# Fitting a minibinder to a bacterial fasciclin

The target is a bacterial Beta-Ig-H3/fasciclin protein, or possibly one domain of it: MPDLLDTAINAGCFTTLVDAINAASMAQALKTEGPFTVFAPTDEAFSKLPSGTVETLLENIPDLIAILRYHIIPDQIILAADIPQNQSLETSEGSSVKIQVSDDSIHINEAKVINTDVKADNGVIHVIDSVIIPQSMGKLLALN

The starting binder has 92 residues: DEDLEKLLEAILKFLDVLEKVGKGSFQGDEFEVHKERVKEYAKSGDADKLLRYAESLLNLYAGEPRFKKHKEEYKEPAEELRKLIEELKKRQ

Predicted structure:
């Protein structure tokens, strides 16, 4: 079974995410460490960000790392059935995401989970339809 | 520029302390990326990018779980860097 990084590469819809992981020097961690639960935004999810946002993040690697780590829950594999309803999960970034579960949908903050339980050797991927941003970064990126 | 050199020196000091605190993890490559970027911005004279990078480094590592229990070990260099950032932002 491929690791988290190769799983994302093989899916073909995470090219921006993979480029960001490589620029942040996080590739080896996602290949060899874990277990991780990853909320992976698609390329379409990244396209919803204001024009130039990804380019700005690539010029400031600590912000890029913070955002990437905000998509990762460390030291555990949380399958969709185990996602806690109306609770917060602490991310590798250090702040939390808010989980909202209903009969028809799972939301991580404002992002909708569109595919669940994509298993990898060292973790699990849940695909999300928008990039989630830690609150500390919202003002720096002029989002919301 | 004397301000850029002071800022670079403060950043590198902060990174060196963090690297020692986090040894034994994947972080080695992470800190080399940071050091290369801050040296590059200092060399090019890009004060705005260097200031923004320094501020983002403080924000990134203040909340990072691996470093929360080691706060006292990096507290002094982090505070020195924060004060210098505030001083330089007032001059811009």
């Amino acid at each position: 079974m491929p690791d988290l990084l190769d799983t994302a590469i093989n899916a073909g819809c995470f090219t921006t995410l993979v480029d960001a992981i490589n620029a942040a020097s996080m590739a080896q961690a996602l290949k060899t460490e874990g277990p991780f639960t990853v909320f992976a935004p698609t390329d379409e999810a990244f396209s919803k960000l204001p024009s130039g946002t990804v380019e700005t993040l690539l010029e400031n690697i600590p912000d890029l790392i913070a955002i990437l780590r905000y998509h990762i829950i460390p030291d555990q594999i949380i399958l969709a059935a185990d996602i806690p309803q109306n609770q917060s999960l602490e991310t590798s970034e250090g702040s939390s995401v808010k989980i909202q579960v209903s009969d028809d949908s799972i939301h991580i903050n404002e992002a909708k989970v569109i595919n669940t339980d994509v298993k990898a050797d060292n973790g699990v991927i849940h695909v999300i339809d928008s990039v989630i941003i830690p609150q500390s970064m919202g003002k720096l990126l002029a989002l919301n | 520029d004397e301000d850029l050199e002071k800022l670079l020196e403060a950043i590198l000091k902060f990174l060196d302390v963090l690297e020692k605190v986090g040894k034994g993890s994947f972080q080695g490559d992470e800190f080399e990326v940071h050091k290369e970027r801050v040296k590059e911005y200092a060399k090019s004279g890009d004060a705005d990018k260097l200031l923004r990078y320094a501020e983002s480094l403080l924000n990134l590592y203040a909340g990072e779980p691996r470093f929360k229990k080691h706060k006292e070990e990096y507290k002094e260099p982090a505070e020195e860097l924060r004060k210098l950032i505030e001083e330089l932002k007032k001059r811009q």

The site centres on a helical stretch of the target, where Ile61, Pro62, Ile65 and Ala66 form a nonpolar patch bordered by Glu59, Asn60, Asp63 and Arg69. Binder helices 2 and 3 cover this patch, a binder loop reaches target Met26 and Ala29, and helix 4 approaches target Glu90.

All structures here are computed, and every gain, loss or tie is likewise an estimate rather than a measurement. Each variant makes one swap in the running best, initially the starting binder, and is judged against it.

## The central patch and its polar rim

Problem: What does Ser56Lys do in binder helix 3?

Solution: The predicted effect is strongly negative. Serine hydrogen-bonds to target Asn60 and Asp63 while resting against Pro62, whereas the lysine variant cannot be placed reliably. A long side chain probably fits poorly here.

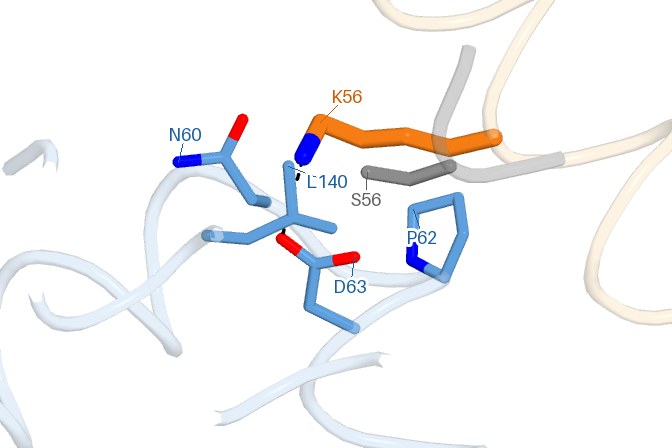
Binder swap Ser56Lys, with the old side chain gray, the new one orange, and target Asn60, Pro62, Asp63 and Leu140 blue. Dashes in these pictures mark polar contacts in a single prediction; the text follows the consensus of the predictions, so the two can differ.

Problem: How does Leu60Met fare, one turn along the same helix?

Solution: It comes out far behind in the prediction. Leucine covers target Pro62, Ile65 and Ala66; with methionine, no dependable complex emerges. Both are hydrophobic, so leucine's branched shape may matter.

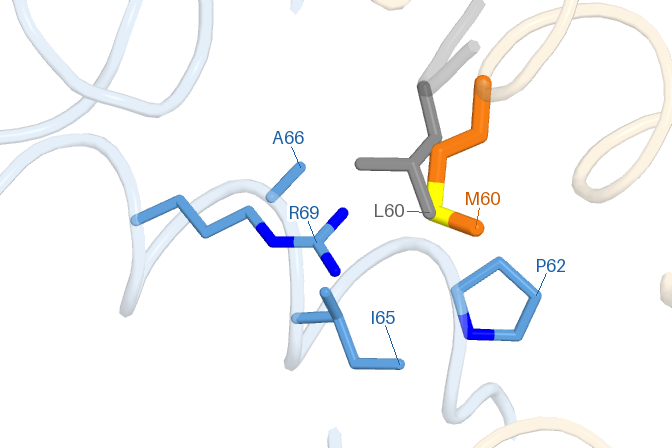
Binder swap Leu60Met, with target Pro62, Ile65, Ala66 and Arg69.

Problem: What follows from Tyr53Ala, also in helix 3?

Solution: The prediction is much worse. Tyrosine lies across target Asn60, Ile61 and Pro62, and with alanine the binder's position becomes uncertain. A methyl group presumably cannot replace the ring's broad surface.

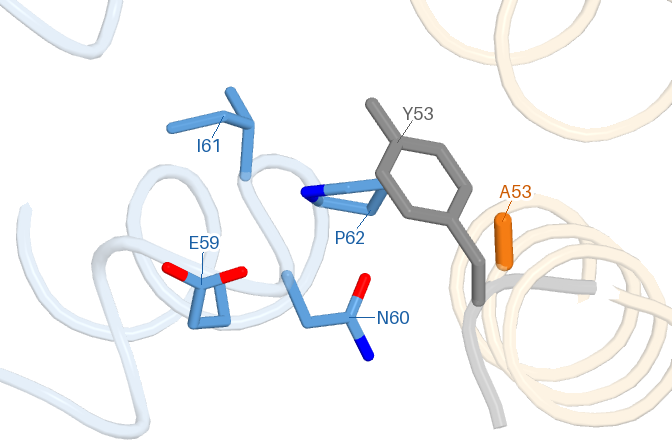
Binder swap Tyr53Ala, with target Glu59, Asn60, Ile61 and Pro62.

Problem: What if binder position 56 takes an uncharged replacement, Ser56Met?

Solution: This variant falls far behind in the prediction, with no trustworthy placement. Methionine lacks the hydroxyl that bonds to target Asn60 and Asp63, and it probably crowds the spot.

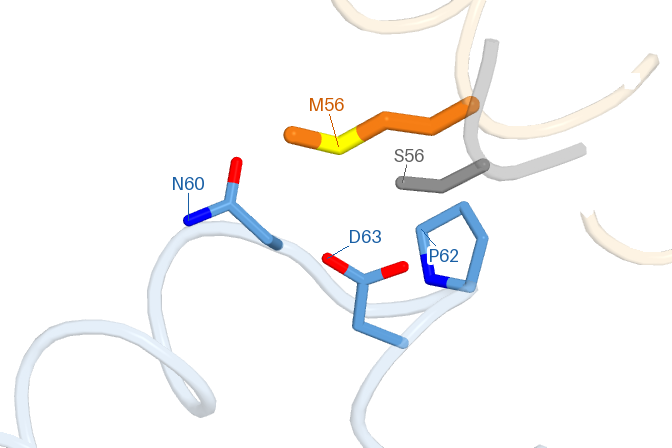
Binder swap Ser56Met, with target Asn60, Pro62 and Asp63.

Problem: How does the binder respond to Tyr53Phe, which removes a hydroxyl?

Solution: The predicted effect is negative. Phenylalanine retains target Pro62 but loses Asn60 and Ile61. Binder Arg37 also lets go of target Ile61 and the Leu58 backbone, although binder Pro65 gains target Ser92. The hydroxyl may help seat the ring and its neighbours.

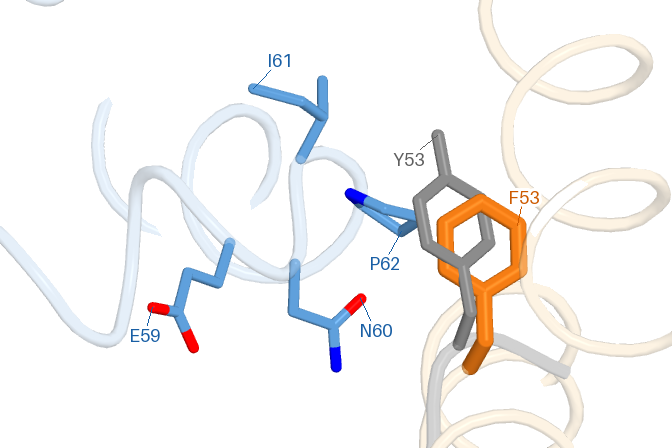
Binder swap Tyr53Phe, with target Glu59, Asn60, Ile61 and Pro62.

Problem: What comes of reversing a charge in helix 3 with Lys49Glu?

Solution: The result is a large predicted loss. Lysine forms a salt bridge with target Glu59, while the variant finds no convincing arrangement. Repulsion between the two glutamates is a likely cause.

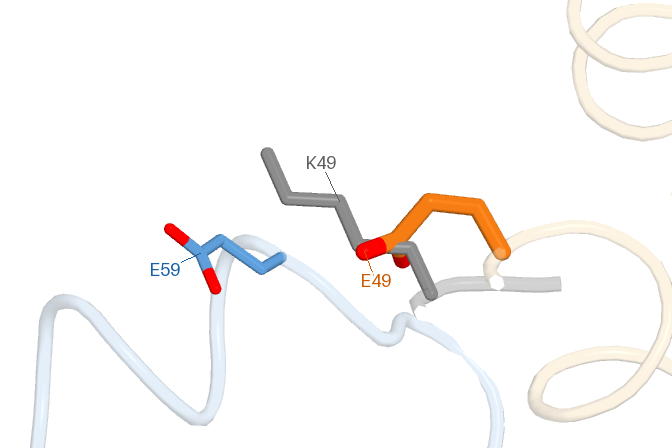
Binder swap Lys49Glu, with target Glu59.

Problem: Over in binder helix 2, what does Glu30Trp do?

Solution: Its predicted effect is sharply negative. Glutamate touches target Ile65 and pairs with Arg69; with tryptophan, the docking is unresolved. Lost charge pairing, added bulk or both could be responsible.

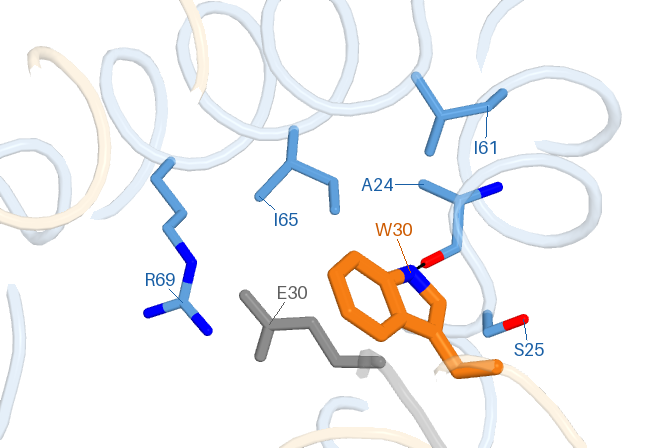
Binder swap Glu30Trp, with target Ala24, Ser25, Ile61, Ile65 and Arg69.

Problem: Back in helix 3, where does Tyr53Gly land?

Solution: It lands far behind in the prediction, without a reliable complex. Glycine has no side chain to cover target Asn60, Ile61 and Pro62, and its flexibility may also loosen the helix.

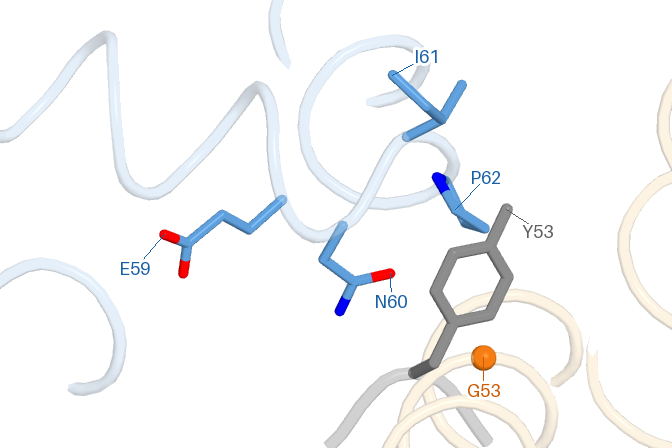
Binder swap Tyr53Gly, with target Glu59, Asn60, Ile61 and Pro62.

Problem: What happens when His34Phe exchanges rings in helix 2?

Solution: The variant comes out behind in the prediction, so the starting binder remains the running best. Histidine touches target Pro62, and phenylalanine adds Ile61 and Ile65. However, binder Arg37 and Tyr53 both lose target Ile61, and Arg37 loses its hydrogen bond to the target Leu58 backbone. The new ring seems to gain contacts at its neighbours' expense.

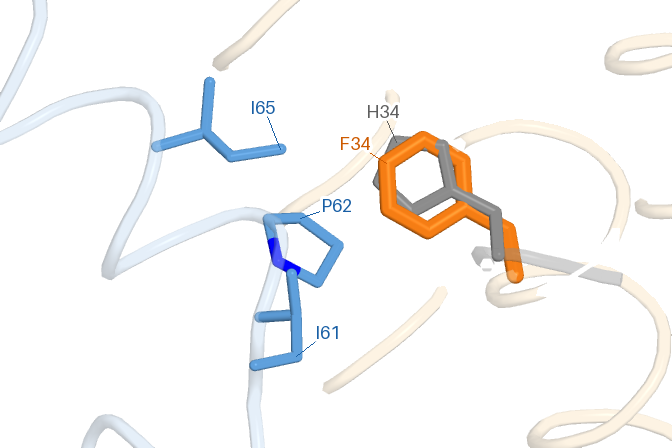
Binder swap His34Phe, with target Ile61, Pro62 and Ile65.

## The loop and the near end of helix 2

Problem: How does Phe26Trp fare in the binder loop before helix 2?

Solution: It comes out ahead in the prediction and becomes the running best. Phenylalanine sits against target Met26 and Ala29, whereas tryptophan lies against target Arg69. A broad indole ring can interact favorably with arginine, which may explain the gain.

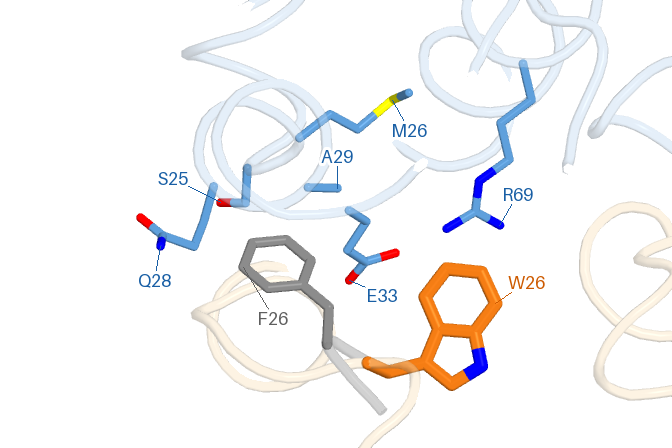
Binder swap Phe26Trp, with target Ser25, Met26, Gln28, Ala29, Glu33 and Arg69.

Problem: With binder Trp26 in place, what does Glu30Pro do?

Solution: The predicted effect is about neutral, and the swap is not kept. Proline retains target Ile65 and adds Ser25, while binder Asp29 takes over the salt bridge to target Arg69. Target Ile61 gains binder His34 but loses binder Val33 and Tyr53. The neighbouring acid may compensate for the missing glutamate.

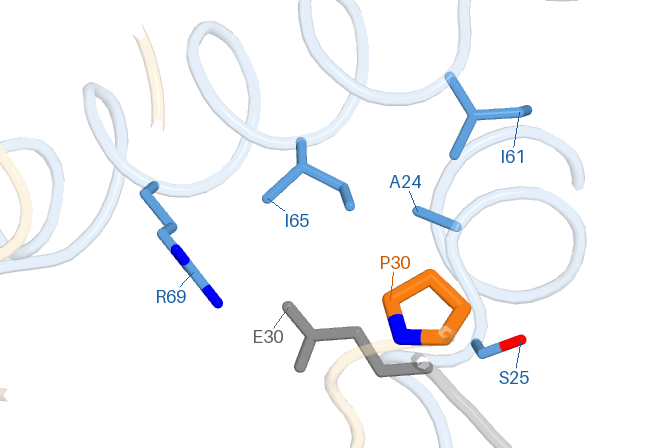
Binder swap Glu30Pro, with target Ala24, Ser25, Ile61, Ile65 and Arg69.

## Helix 3 over target Pro62

Problem: What is the effect of Ser56Arg on the running best?

Solution: It is strongly negative in the prediction. Arginine keeps target Pro62 and trades serine's hydrogen bonds for a salt bridge with target Asp63. Meanwhile, binder Glu30 loses target Ile65, and binder Lys49 loses target Glu59. As with lysine and methionine, length is the likely difficulty, even with a complementary charge.

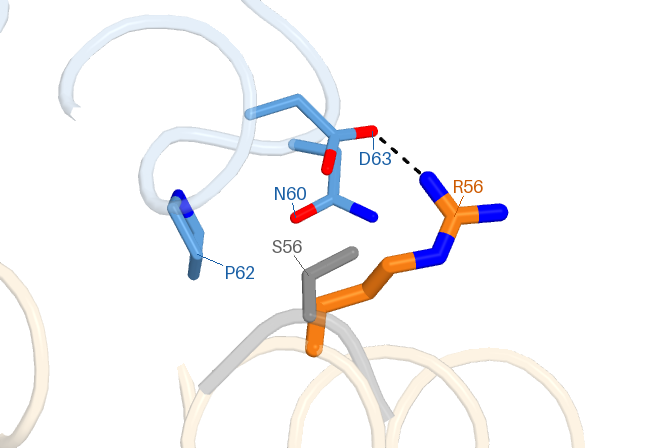
Binder swap Ser56Arg, with target Asn60, Pro62 and Asp63.

Problem: What if Leu60Phe puts an aromatic ring on this helix?

Solution: The variant trails the running best in the prediction. Like leucine, phenylalanine meets target Pro62, Ile65 and Ala66. Binder Trp26 adds target Met26, and binder Pro65 adds target Glu93. These contacts do not explain the decline.

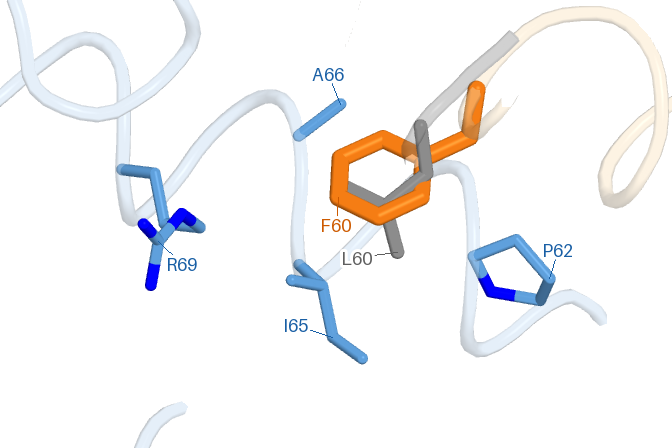
Binder swap Leu60Phe, with target Pro62, Ile65, Ala66 and Arg69.

## The edge near target Arg69 and Glu90

Problem: How does Lys68Arg, in binder helix 4, compare?

Solution: The predicted effect is positive, and Arg68 joins Trp26 in the running best. Both lysine and arginine form a salt bridge with target Glu90, and the backbone of binder Gln27 now hydrogen-bonds to target Glu33. Arginine's broad charged group may meet the glutamate with better geometry.

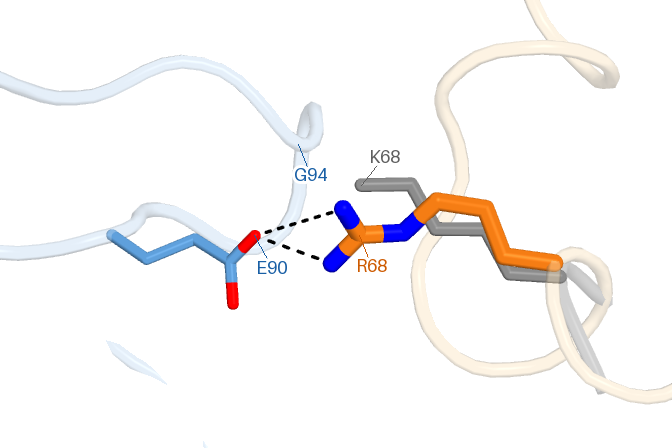
Binder swap Lys68Arg, with target Glu90 and Gly94.

Problem: What does Arg66His do in the same helix?

Solution: It comes out far ahead in the prediction and is carried forward. Neither side chain holds a persistent contact with the target. Binder Trp26 gains target Ser92, and binder Gln27 loses its bond to target Glu33, which hardly accounts for so large a change. In the starting complex, binder Arg66 lies near target Arg69, so relief of charge repulsion is plausible.

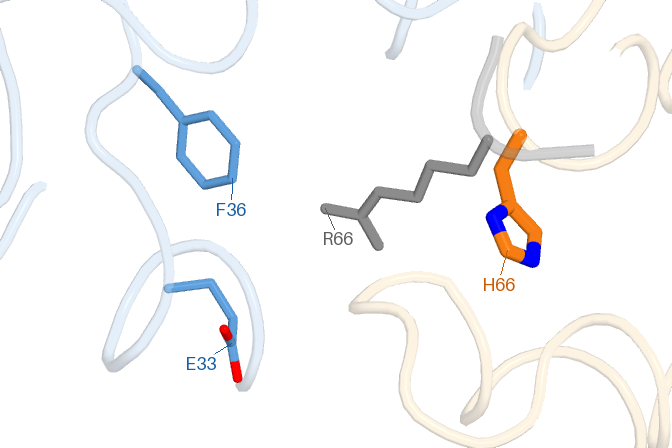
Binder swap Arg66His, with target Glu33 and Phe36.

Problem: What about Glu64His, in the binder loop before helix 4?

Solution: The predicted effect is heavily negative, and the swap is dropped. Glutamate rests against target Arg69, whereas histidine hydrogen-bonds to the target Ser92 backbone. Binder Trp26 picks up target Arg69, but binder Arg68 loses its salt bridge to target Glu90. Poorer charge matching probably outweighs the new contacts.

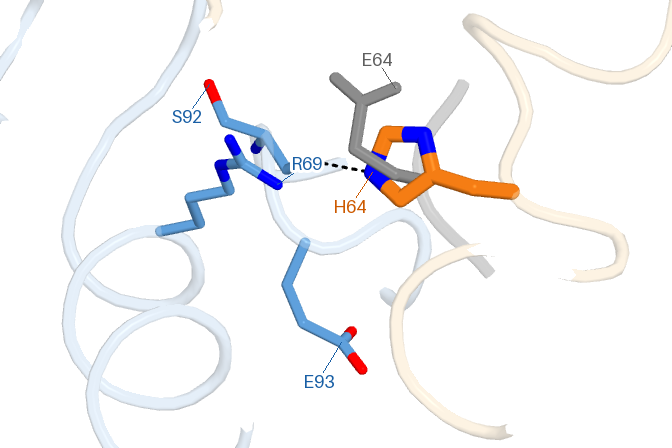
Binder swap Glu64His, with target Arg69, Ser92 and Glu93.

## The interface as a whole

The best design carries Phe26Trp, Arg66His and Lys68Arg, and finishes far ahead of the start in the prediction, with a confidently modelled interface: DEDLEKLLEAILKFLDVLEKVGKGSWQGDEFEVHKERVKEYAKSGDADKLLRYAESLLNLYAGEPHFRKHKEEYKEPAEELRKLIEELKKRQ

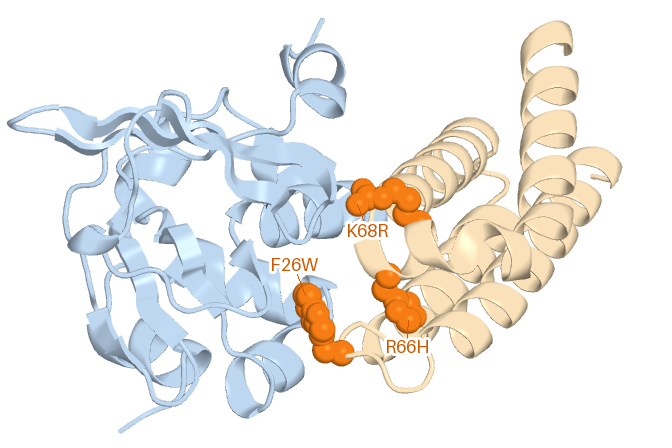
The whole final complex, with the target pale blue, the binder pale orange, and the side chains from Phe26Trp, Arg66His and Lys68Arg as orange spheres.

The predictions favor a close fit around target Pro62, supplied by the binder's small, hydrogen-bonding Ser56, its Tyr53 with both ring and hydroxyl, and its branched Leu60. At binder position 34, histidine is preferred to phenylalanine. The binder loop has room for the larger Trp26, which in the final model touches target Ala29, Glu33, Phe36 and Ser92.

Around the rim, they favor complementary charges: binder Lys49 for target Glu59, binder Arg68 for target Glu90, and binder Glu30 and Glu64 near target Arg69, with binder Asp29 apparently able to stand in for Glu30. At binder position 66, histidine is preferred to positively charged arginine.

On the binder, the predictions argue against long side chains at 56, trimming 53, methionine or phenylalanine at 60, tryptophan at 30, an acid at 49 and histidine at 64. Added contacts alone do not earn a better prediction, especially when neighbouring residues lose theirs.